Student: The target is the Activator of Hsp90 ATPase homologue 1/2-like C-terminal domain-containing protein from Catenulispora: MAKERQSATTATKEQTMSDLITVSVTRIVNASCDKAWRAETEPRYFEQWFGAKPGSVRADLRTGGTWSATVTPGGQEVELEGRYVEVVENRRVVMTIPNGPEMLDVAVDFTDLGDGRTEVTTSTRVAAEAKAIVEETAGGILAEVAKIAEAL

The starting design is a 70-residue minibinder: LSELRRRLRGRELIYMILFNAIVLLIRRRADDDDDDDDDDDDEFLARYLREFREVRREIRELRRELRRQQ

In silico complex, binder last:
């Protein structure tokens, strides 16, 4: 509401974004942070846990960079695009993913456990009704990231 | 075999995205006291629901195929 604007600028108190919950999934990966980071971020590994068409991922891995990937639901190729909101090498990456008319932020944090293992946590804000589906999908993605990292 | 797993994972991600988008759209319509019953809004939601059901069907088929090959 531009200050002192007419009543046509409505300050709605209950916005849809305020009804979101944070869903986090954590996995301990038996690999160093740099290996877990590579599994998460390099296009040849990104395509695997994302389920993208092989060779289709492009990633400008920097804060403010973009990513894109091709998926093929129903045999029709669809290009998905997003941005990197934050990139801190080996520690944190936040990317956006298309979500209907909006974008979904997904944060991934990497914590060195000091013994050659990494704690990896994904976090996102979604509708409460989506909690179980998001936990299941994020869990499957983290399991794939772990499998990739542990084979490096 | 690894191609089937990749296709399944891609569909599971799309499923999650569509589910969250549909829920948010339904909640926005329910919370909006505006009397505009626009057919465009209903068509938009109907398209997402159709795509959601198609992706769910594809996931079931891919899971069956993976079980047969294991």
């Amino acid at each position: 509401m531009a200050k002192e604007r007419q009543s046509a600028t409505t300050a709605t108190k209950e916005q849809t974004m305020s009804d979101l919950i944070t869903v986090s999934v954590t996995r301990i990966v038996n690999a160093s942070c740099d290996k877990a980071w590579r599994a998460e971020t390099e296009p040849r590994y990104f395509e695997q846990w994302f389920g993208a068409k092989p060779g289709s991922v492009r990633a400008d891995l920097r804060t403010g960079g973009t990513w894109s990937a091709t998926v093929t639901p129903g045999g029709q190729e669809v290009e998905l695009e997003g941005r990197y909101v934050e990139v801190v090498e080996n520690r944190r990456v936040v990317m956006t993913i298309p979500n209907g008319p909006e974008m979904l932020d997904v944060a991934v944090d990497f914590t060195d456990l000091g013994d050659g293992r990494t704690e990896v946590t994904t976090s996102t804000r979604v509708a409460a009704e989506a909690k179980a589906i998001v936990e299941e999908t994020a869990g499957g993605i983290l399991a794939e990231v772990a499998k990739i990292a542990e084979a490096l | 075999l690894s191609e089937l797993r990749r296709r399944l994972r891609g569909r599971e991600l799309i499923y999650m995205i569509l589910f969250n988008a549909i829920v948010l759209l339904i909640r926005r319509r329910a919370d909006d006291d505006d009397d505009d019953d626009d057919d465009d809004d209903d068509e938009f939601l109907a398209r997402y629901l159709r795509e959601f059901r198609e992706v769910r069907r594809e996931i079931r088929e891919l899971r069956r195929e993976l079980r047969r090959q294991q």

Where do they meet?

Tutor: The binder's first helix lies across target helices bearing W49, F50 and I133, and strands bearing V71, I97 and V126. Its second helix reaches target loops around G74 and P101. All the structures and binding outcomes here are computed, with no measurement behind them. Each variant is compared with the baseline, the best design so far, and replaces it only if predicted to be better.

Student: Binder R9, in the first helix, rests against target W49 and E144. Should I expect R9→E to boost binding?

Tutor: No, expect a steep decline. The variant has no reliably predicted binding position. Glutamate shortens the side chain and puts a negative charge near the acidic E144, which probably suits this spot poorly.

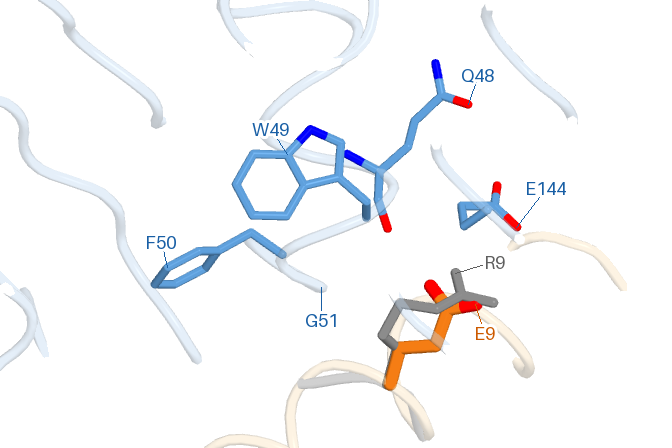
R9→E is overlaid on the earlier design's pose near target W49 and E144, with the old side chain gray, the new one orange and target residues blue. Each close-up shows one of several predicted models, with close polar atoms joined by dashes; the discussion ignores those that don't recur across predictions.

Student: Binder D37 sits in a loop, with no lasting target contact. Does D37→E reduce affinity?

Tutor: No, predicted affinity seems steady. Glutamate makes no lasting contact either, and it preserves the charge.

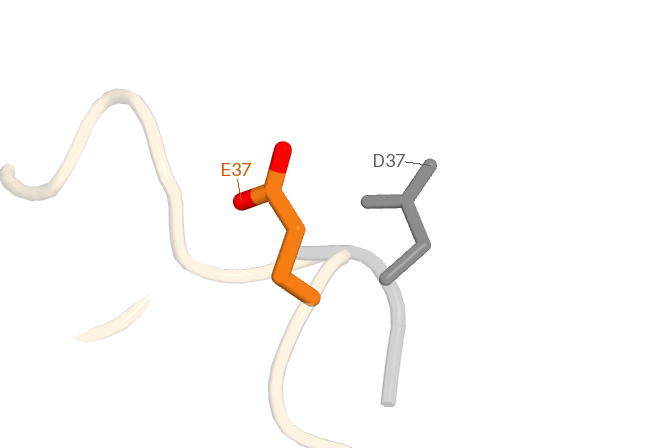
D37→E is shown with the old binder overlaid on the new pose and no target residue close enough to draw.

Student: Binder F19, in the first helix, lies against target E129, A130 and I133. Would the F19→L variant bind less well?

Tutor: Yes, far less well in the prediction, which settles on no dependable arrangement. Leucine is hydrophobic too, but it probably cannot cover this stretch of target helix as the broad ring does.

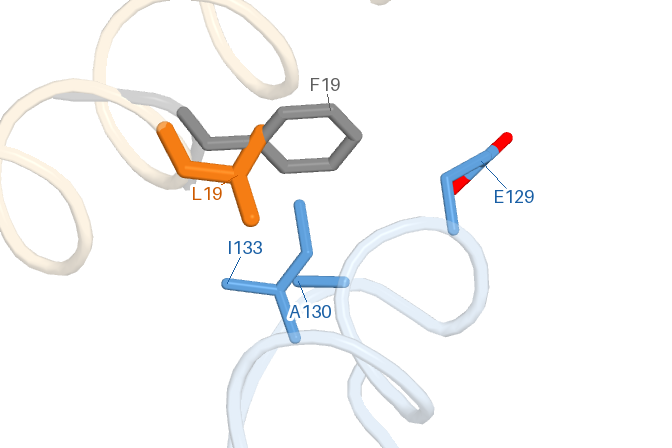
F19→L is overlaid on the earlier design's pose beside target E129, A130 and I133.

Student: Binder I17, also in the first helix, touches target I97. What's the predicted effect of I17→L?

Tutor: Positive, and strongly so. L17 keeps the I97 contact and its backbone forms a hydrogen bond with target N99, while binder N20 gains a hydrogen bond to N99 too. Leucine branches farther from the backbone and favors helices, so it may let this segment settle better against the target strand. I17→L joins the baseline.

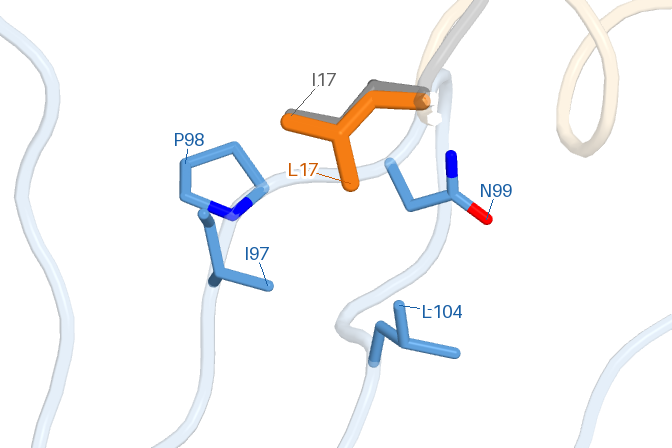
I17→L is shown with target I97, P98, N99 and L104.

Student: Binder E58, in the second helix, hydrogen-bonds to the backbone of target G74. Does E58→N improve predicted binding?

Tutor: No, it makes it much worse. N58 bonds to the backbone of target P73 instead, and binder R9 loses its contact with target W49. The shorter, neutral side chain may hold the binder in a less favorable position.

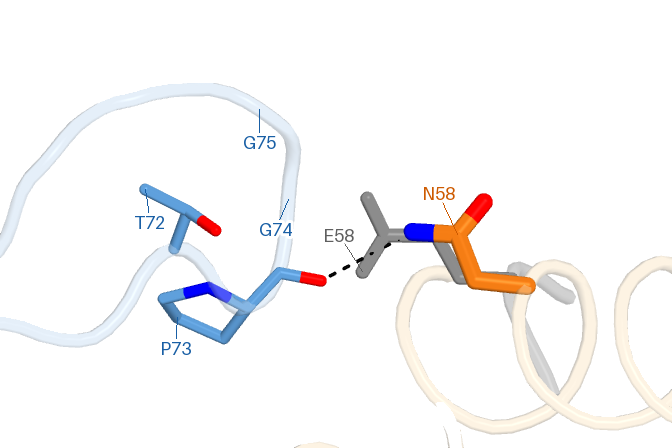
E58→N is shown beside target T72 through G75.

Student: Binder D31, late in the first helix, has no consistent target contact. Should I expect D31→R to boost binding?

Tutor: No, expect essentially no change. Arginine reaches target Q15, but that peripheral contact apparently adds little, and the charge reversal is tolerated.

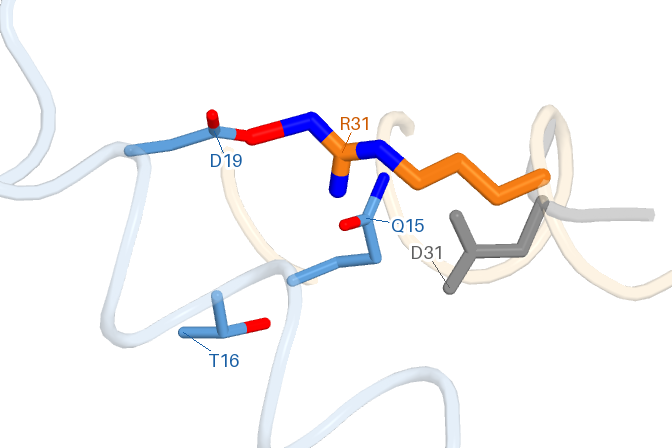
D31→R is shown near target Q15, T16 and D19, with the old binder overlaid on the new pose.

Student: Back to binder E58 and its bond to the target's G74 backbone. Does E58→F reduce affinity?

Tutor: Yes, predicted affinity falls sharply, and no trustworthy binding position emerges. Phenylalanine's ring cannot replace that hydrogen bond. Together with asparagine, it suggests that the position needs glutamate's reach and bonding ability, and perhaps its charge.

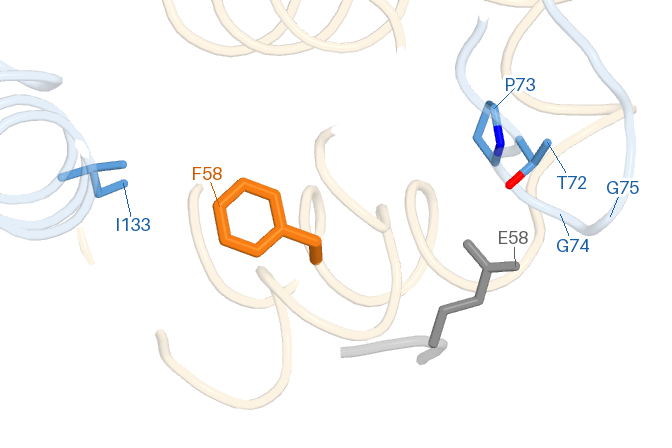
E58→F is overlaid on the earlier design's pose near target T72 through G75.

Student: Binder Y15, in the first helix, leans on target I133. Would the Y15→L variant bind less well?

Tutor: No, it is predicted to bind about as well. Leucine still meets I133, and binder L13 picks up target I97. Nonpolar contact seems sufficient here, without the ring or hydroxyl. The baseline keeps tyrosine.

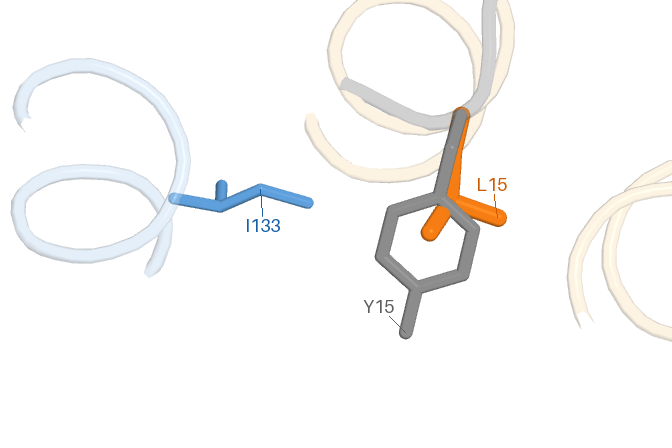
Y15→L is shown beside target I133.

Student: Binder E12, in the same helix, only grazes target T137. What's the predicted effect of E12→H?

Tutor: Very negative. Histidine likewise just brushes T137. Binder L13 gains target I97, while binder R9 loses target W49. The contacts at position 12 itself don't explain so large a drop.

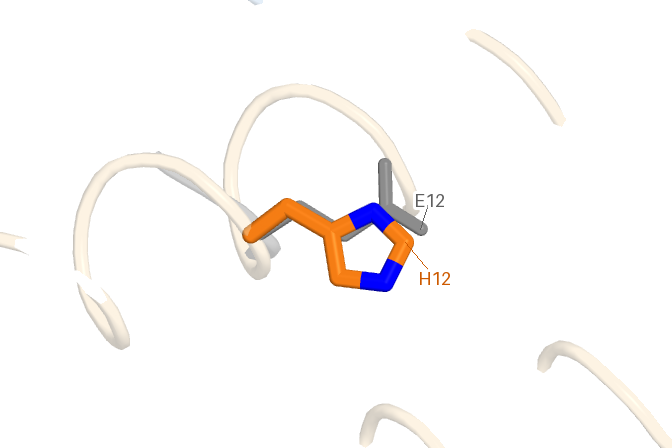
E12→H is shown with no target residue close enough to draw.

Student: Binder V55, in the second helix, makes no regular contact with the target. Does V55→W improve predicted binding?

Tutor: No, it makes it far worse. Tryptophan reaches target P73, but binder R11 and I14 lose their contacts with that proline, and binder R9 loses target W49. Binder R5 also comes near target K147, bringing positive charges together. The bulky ring probably pushes the first helix out of place.

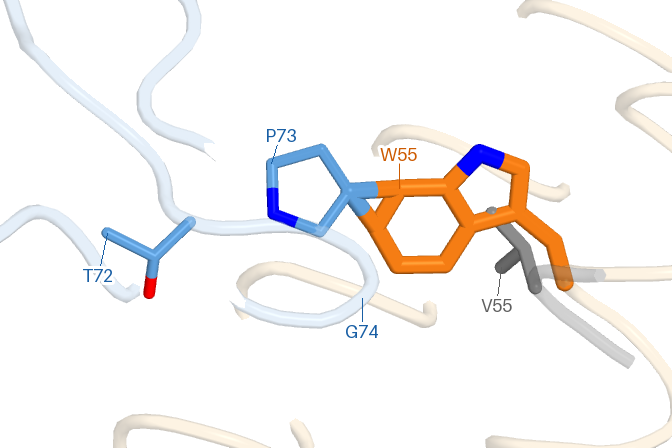
V55→W is shown beside target T72, P73 and G74.

Student: Binder L17 touches target I97, and its backbone bonds to target N99. Should I expect L17→P to boost binding?

Tutor: No, expect a severe decline, with no convincing placement on the target. Proline lacks a backbone amide hydrogen and tends to kink helices, so it likely distorts the middle of the binding surface.

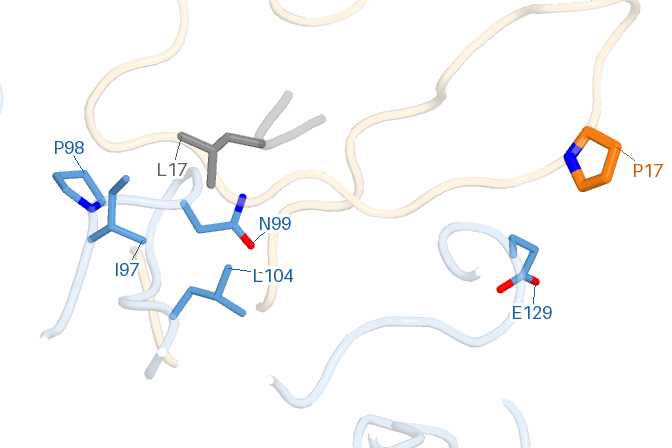
L17→P is overlaid on the earlier design's pose near target I97, P98 and N99.

Student: In the baseline, binder R9 lies against target W49. Does R9→F reduce affinity?

Tutor: Yes, modelled affinity drops greatly. The ring meets target E144 instead of W49. Since glutamate also fares badly, the position seems to want arginine's long, flexible, positively charged side chain.

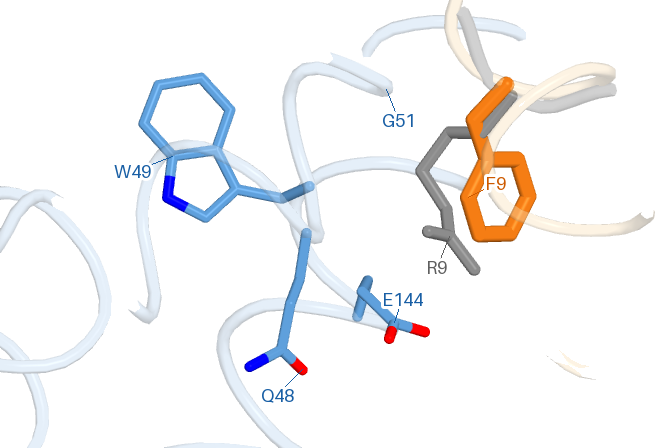
R9→F is shown with target Q48, W49, G51 and E144.

Student: Binder A30, late in the first helix, has no persistent target contact. Would the A30→H variant bind less well?

Tutor: No, about as well, by prediction. Histidine finds no regular partner either, so there is presumably room to spare.

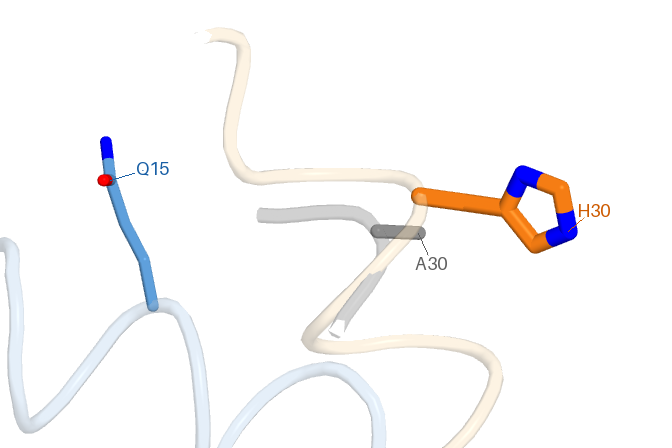
A30→H is shown near target Q15.

Student: Binder R6, early in the first helix, lies along target G51, A52 and P54 and hydrogen-bonds to the A52 backbone. What's the predicted effect of R6→S?

Tutor: Negative. Serine only skims target Q48 and G51, and binder L13 gaining target I97 doesn't make up for it. Serine is probably too short to span the loop or make that bond.

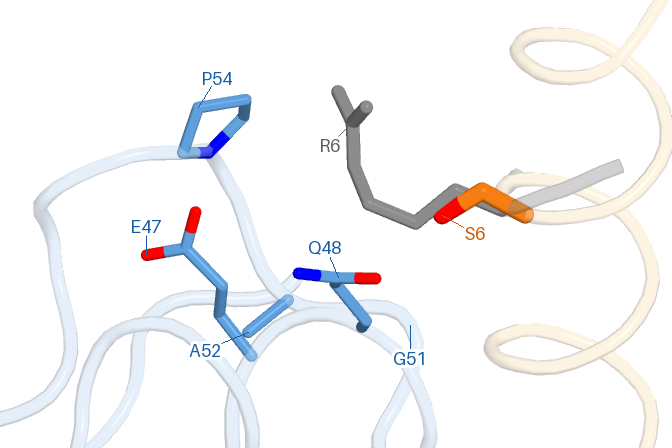
R6→S is shown with target Q48, G51, A52 and P54.

Student: Binder F19 still covers target E129, A130 and I133. Does F19→R improve predicted binding?

Tutor: No, it makes it much worse. Arginine keeps only the I133 contact and forms no salt bridge with E129. As with leucine, the likely problem is losing the flat aromatic surface.

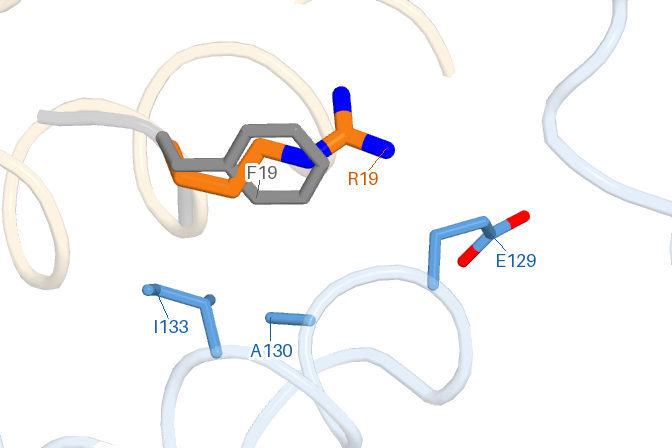
F19→R is shown beside target E129, A130 and I133.

Student: Binder R11, in the first helix, touches target P73 and hydrogen-bonds to the backbone of target T72. Should I expect R11→A to boost binding?

Tutor: Yes, a boost is likely. Alanine has no lasting target contact, and binder I14 loses target P73, but binder R9 gains target I141. Removing the long side chain may let the helix seat better, and alanine favors helices, though the contacts alone don't settle the reason. R11→A joins I17→L in the baseline.

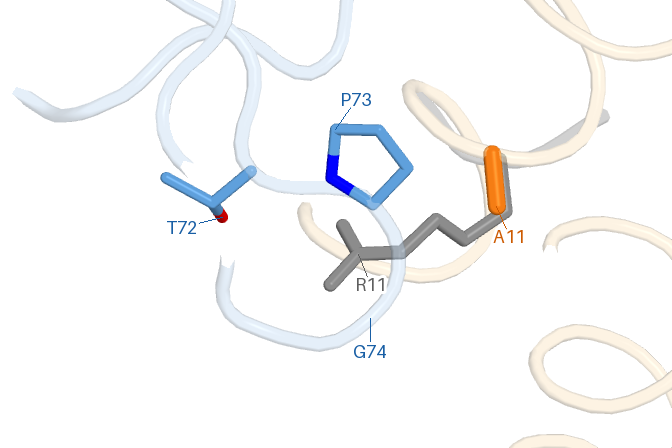
R11→A is shown beside target T72, P73 and G74.

Student: Binder V23, in the first helix, rests on target A127 and E129. Does V23→I reduce affinity?

Tutor: No, computed affinity holds steady. Isoleucine keeps both contacts, although binder L24 loses target A127. The extra carbon seems to fit without offering any advantage.

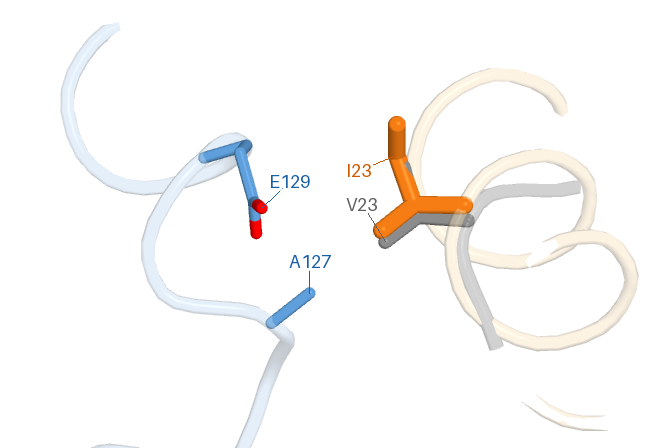
V23→I is shown with target A127 and E129.

Student: Binder N20, in that helix too, touches target V126 and hydrogen-bonds to target N99 and the A127 backbone. Would the N20→G variant bind less well?

Tutor: Yes, it is expected to bind less well. Glycine loses those bonds and scarcely reaches N99. Binder A21 loses target N99 and binder L24 loses target L20 and A127, though binder R27 gains A127. Asparagine probably anchors this segment, and glycine may also loosen the helix.

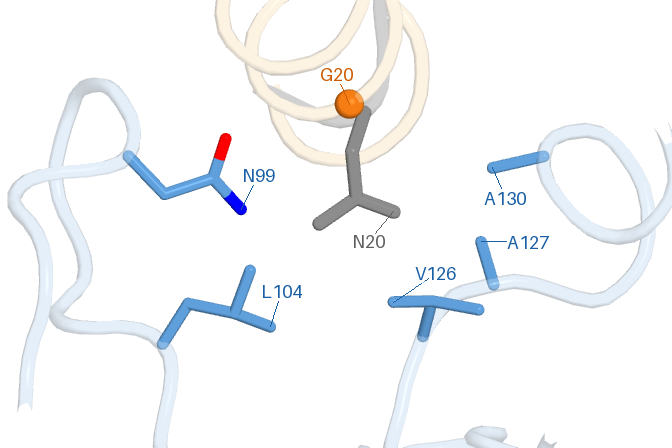
N20→G is shown with target N99, V126 and A127.

Student: In the current baseline, binder D31 hydrogen-bonds to target T16. What's the predicted effect of D31→Y?

Tutor: Neutral. Tyrosine trades that bond for contact with target T12. Like arginine, it suggests that this edge position accepts quite different side chains. The baseline keeps aspartate.

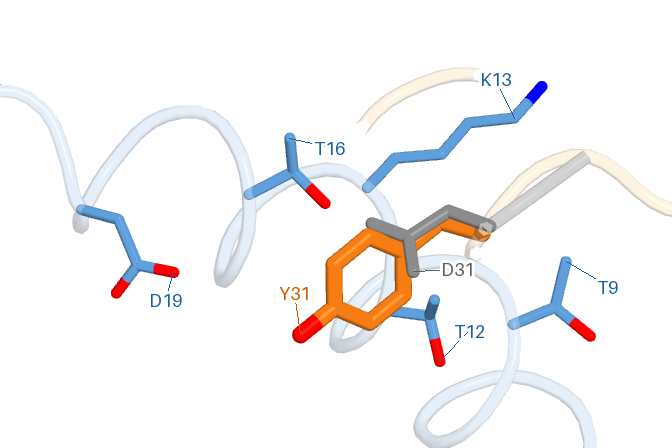
D31→Y is shown near target T12, K13 and T16.

Student: Which design comes out best overall?

Tutor: The one carrying I17→L and R11→A, which has a confidently modelled interface and is predicted to bind far better than the start: LSELRRRLRGAELIYMLLFNAIVLLIRRRADDDDDDDDDDDDEFLARYLREFREVRREIRELRRELRRQQ

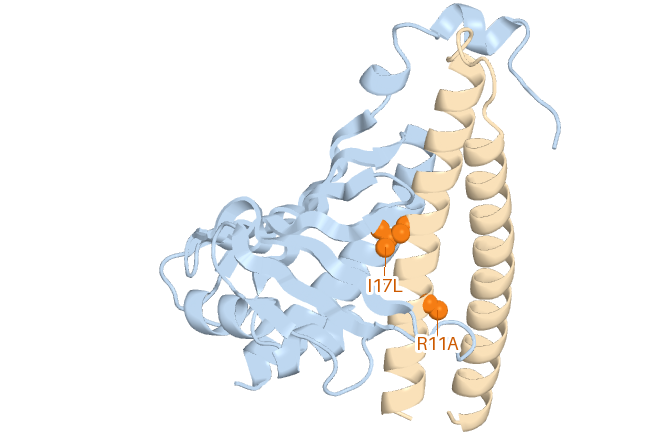
The final complex is shown with the target pale blue, the binder pale orange and the side chains that differ from the start as orange spheres.

Student: So what does this target want from a binder?

Tutor: The predictions favor an unbroken first helix with a nonpolar center: leucine at 17 against target I97, phenylalanine at 19 over target A130 and I133, and asparagine at 20 bonding to target N99 and A127. Binder L13, I14 and M16 add hydrophobic contacts, though they go untested here.

Around that center, they favor arginine at 6 along the target's G51–P54 loop, arginine at 9 against target W49, and glutamate at 58, which can reach the target's G74 backbone. Alanine is preferred to arginine at 11, and glutamate to histidine at 12. Positions 15 and 23 tolerate the alternative hydrophobic residues tried, while substitutions at 30, 31 and 37 make little difference.

They argue against proline at 17, glycine at 20, serine at 6, a bulky ring at 55, and replacing R9, F19 or E58. A new contact is no guarantee of progress, especially when it comes with binder R9 slipping away from target W49.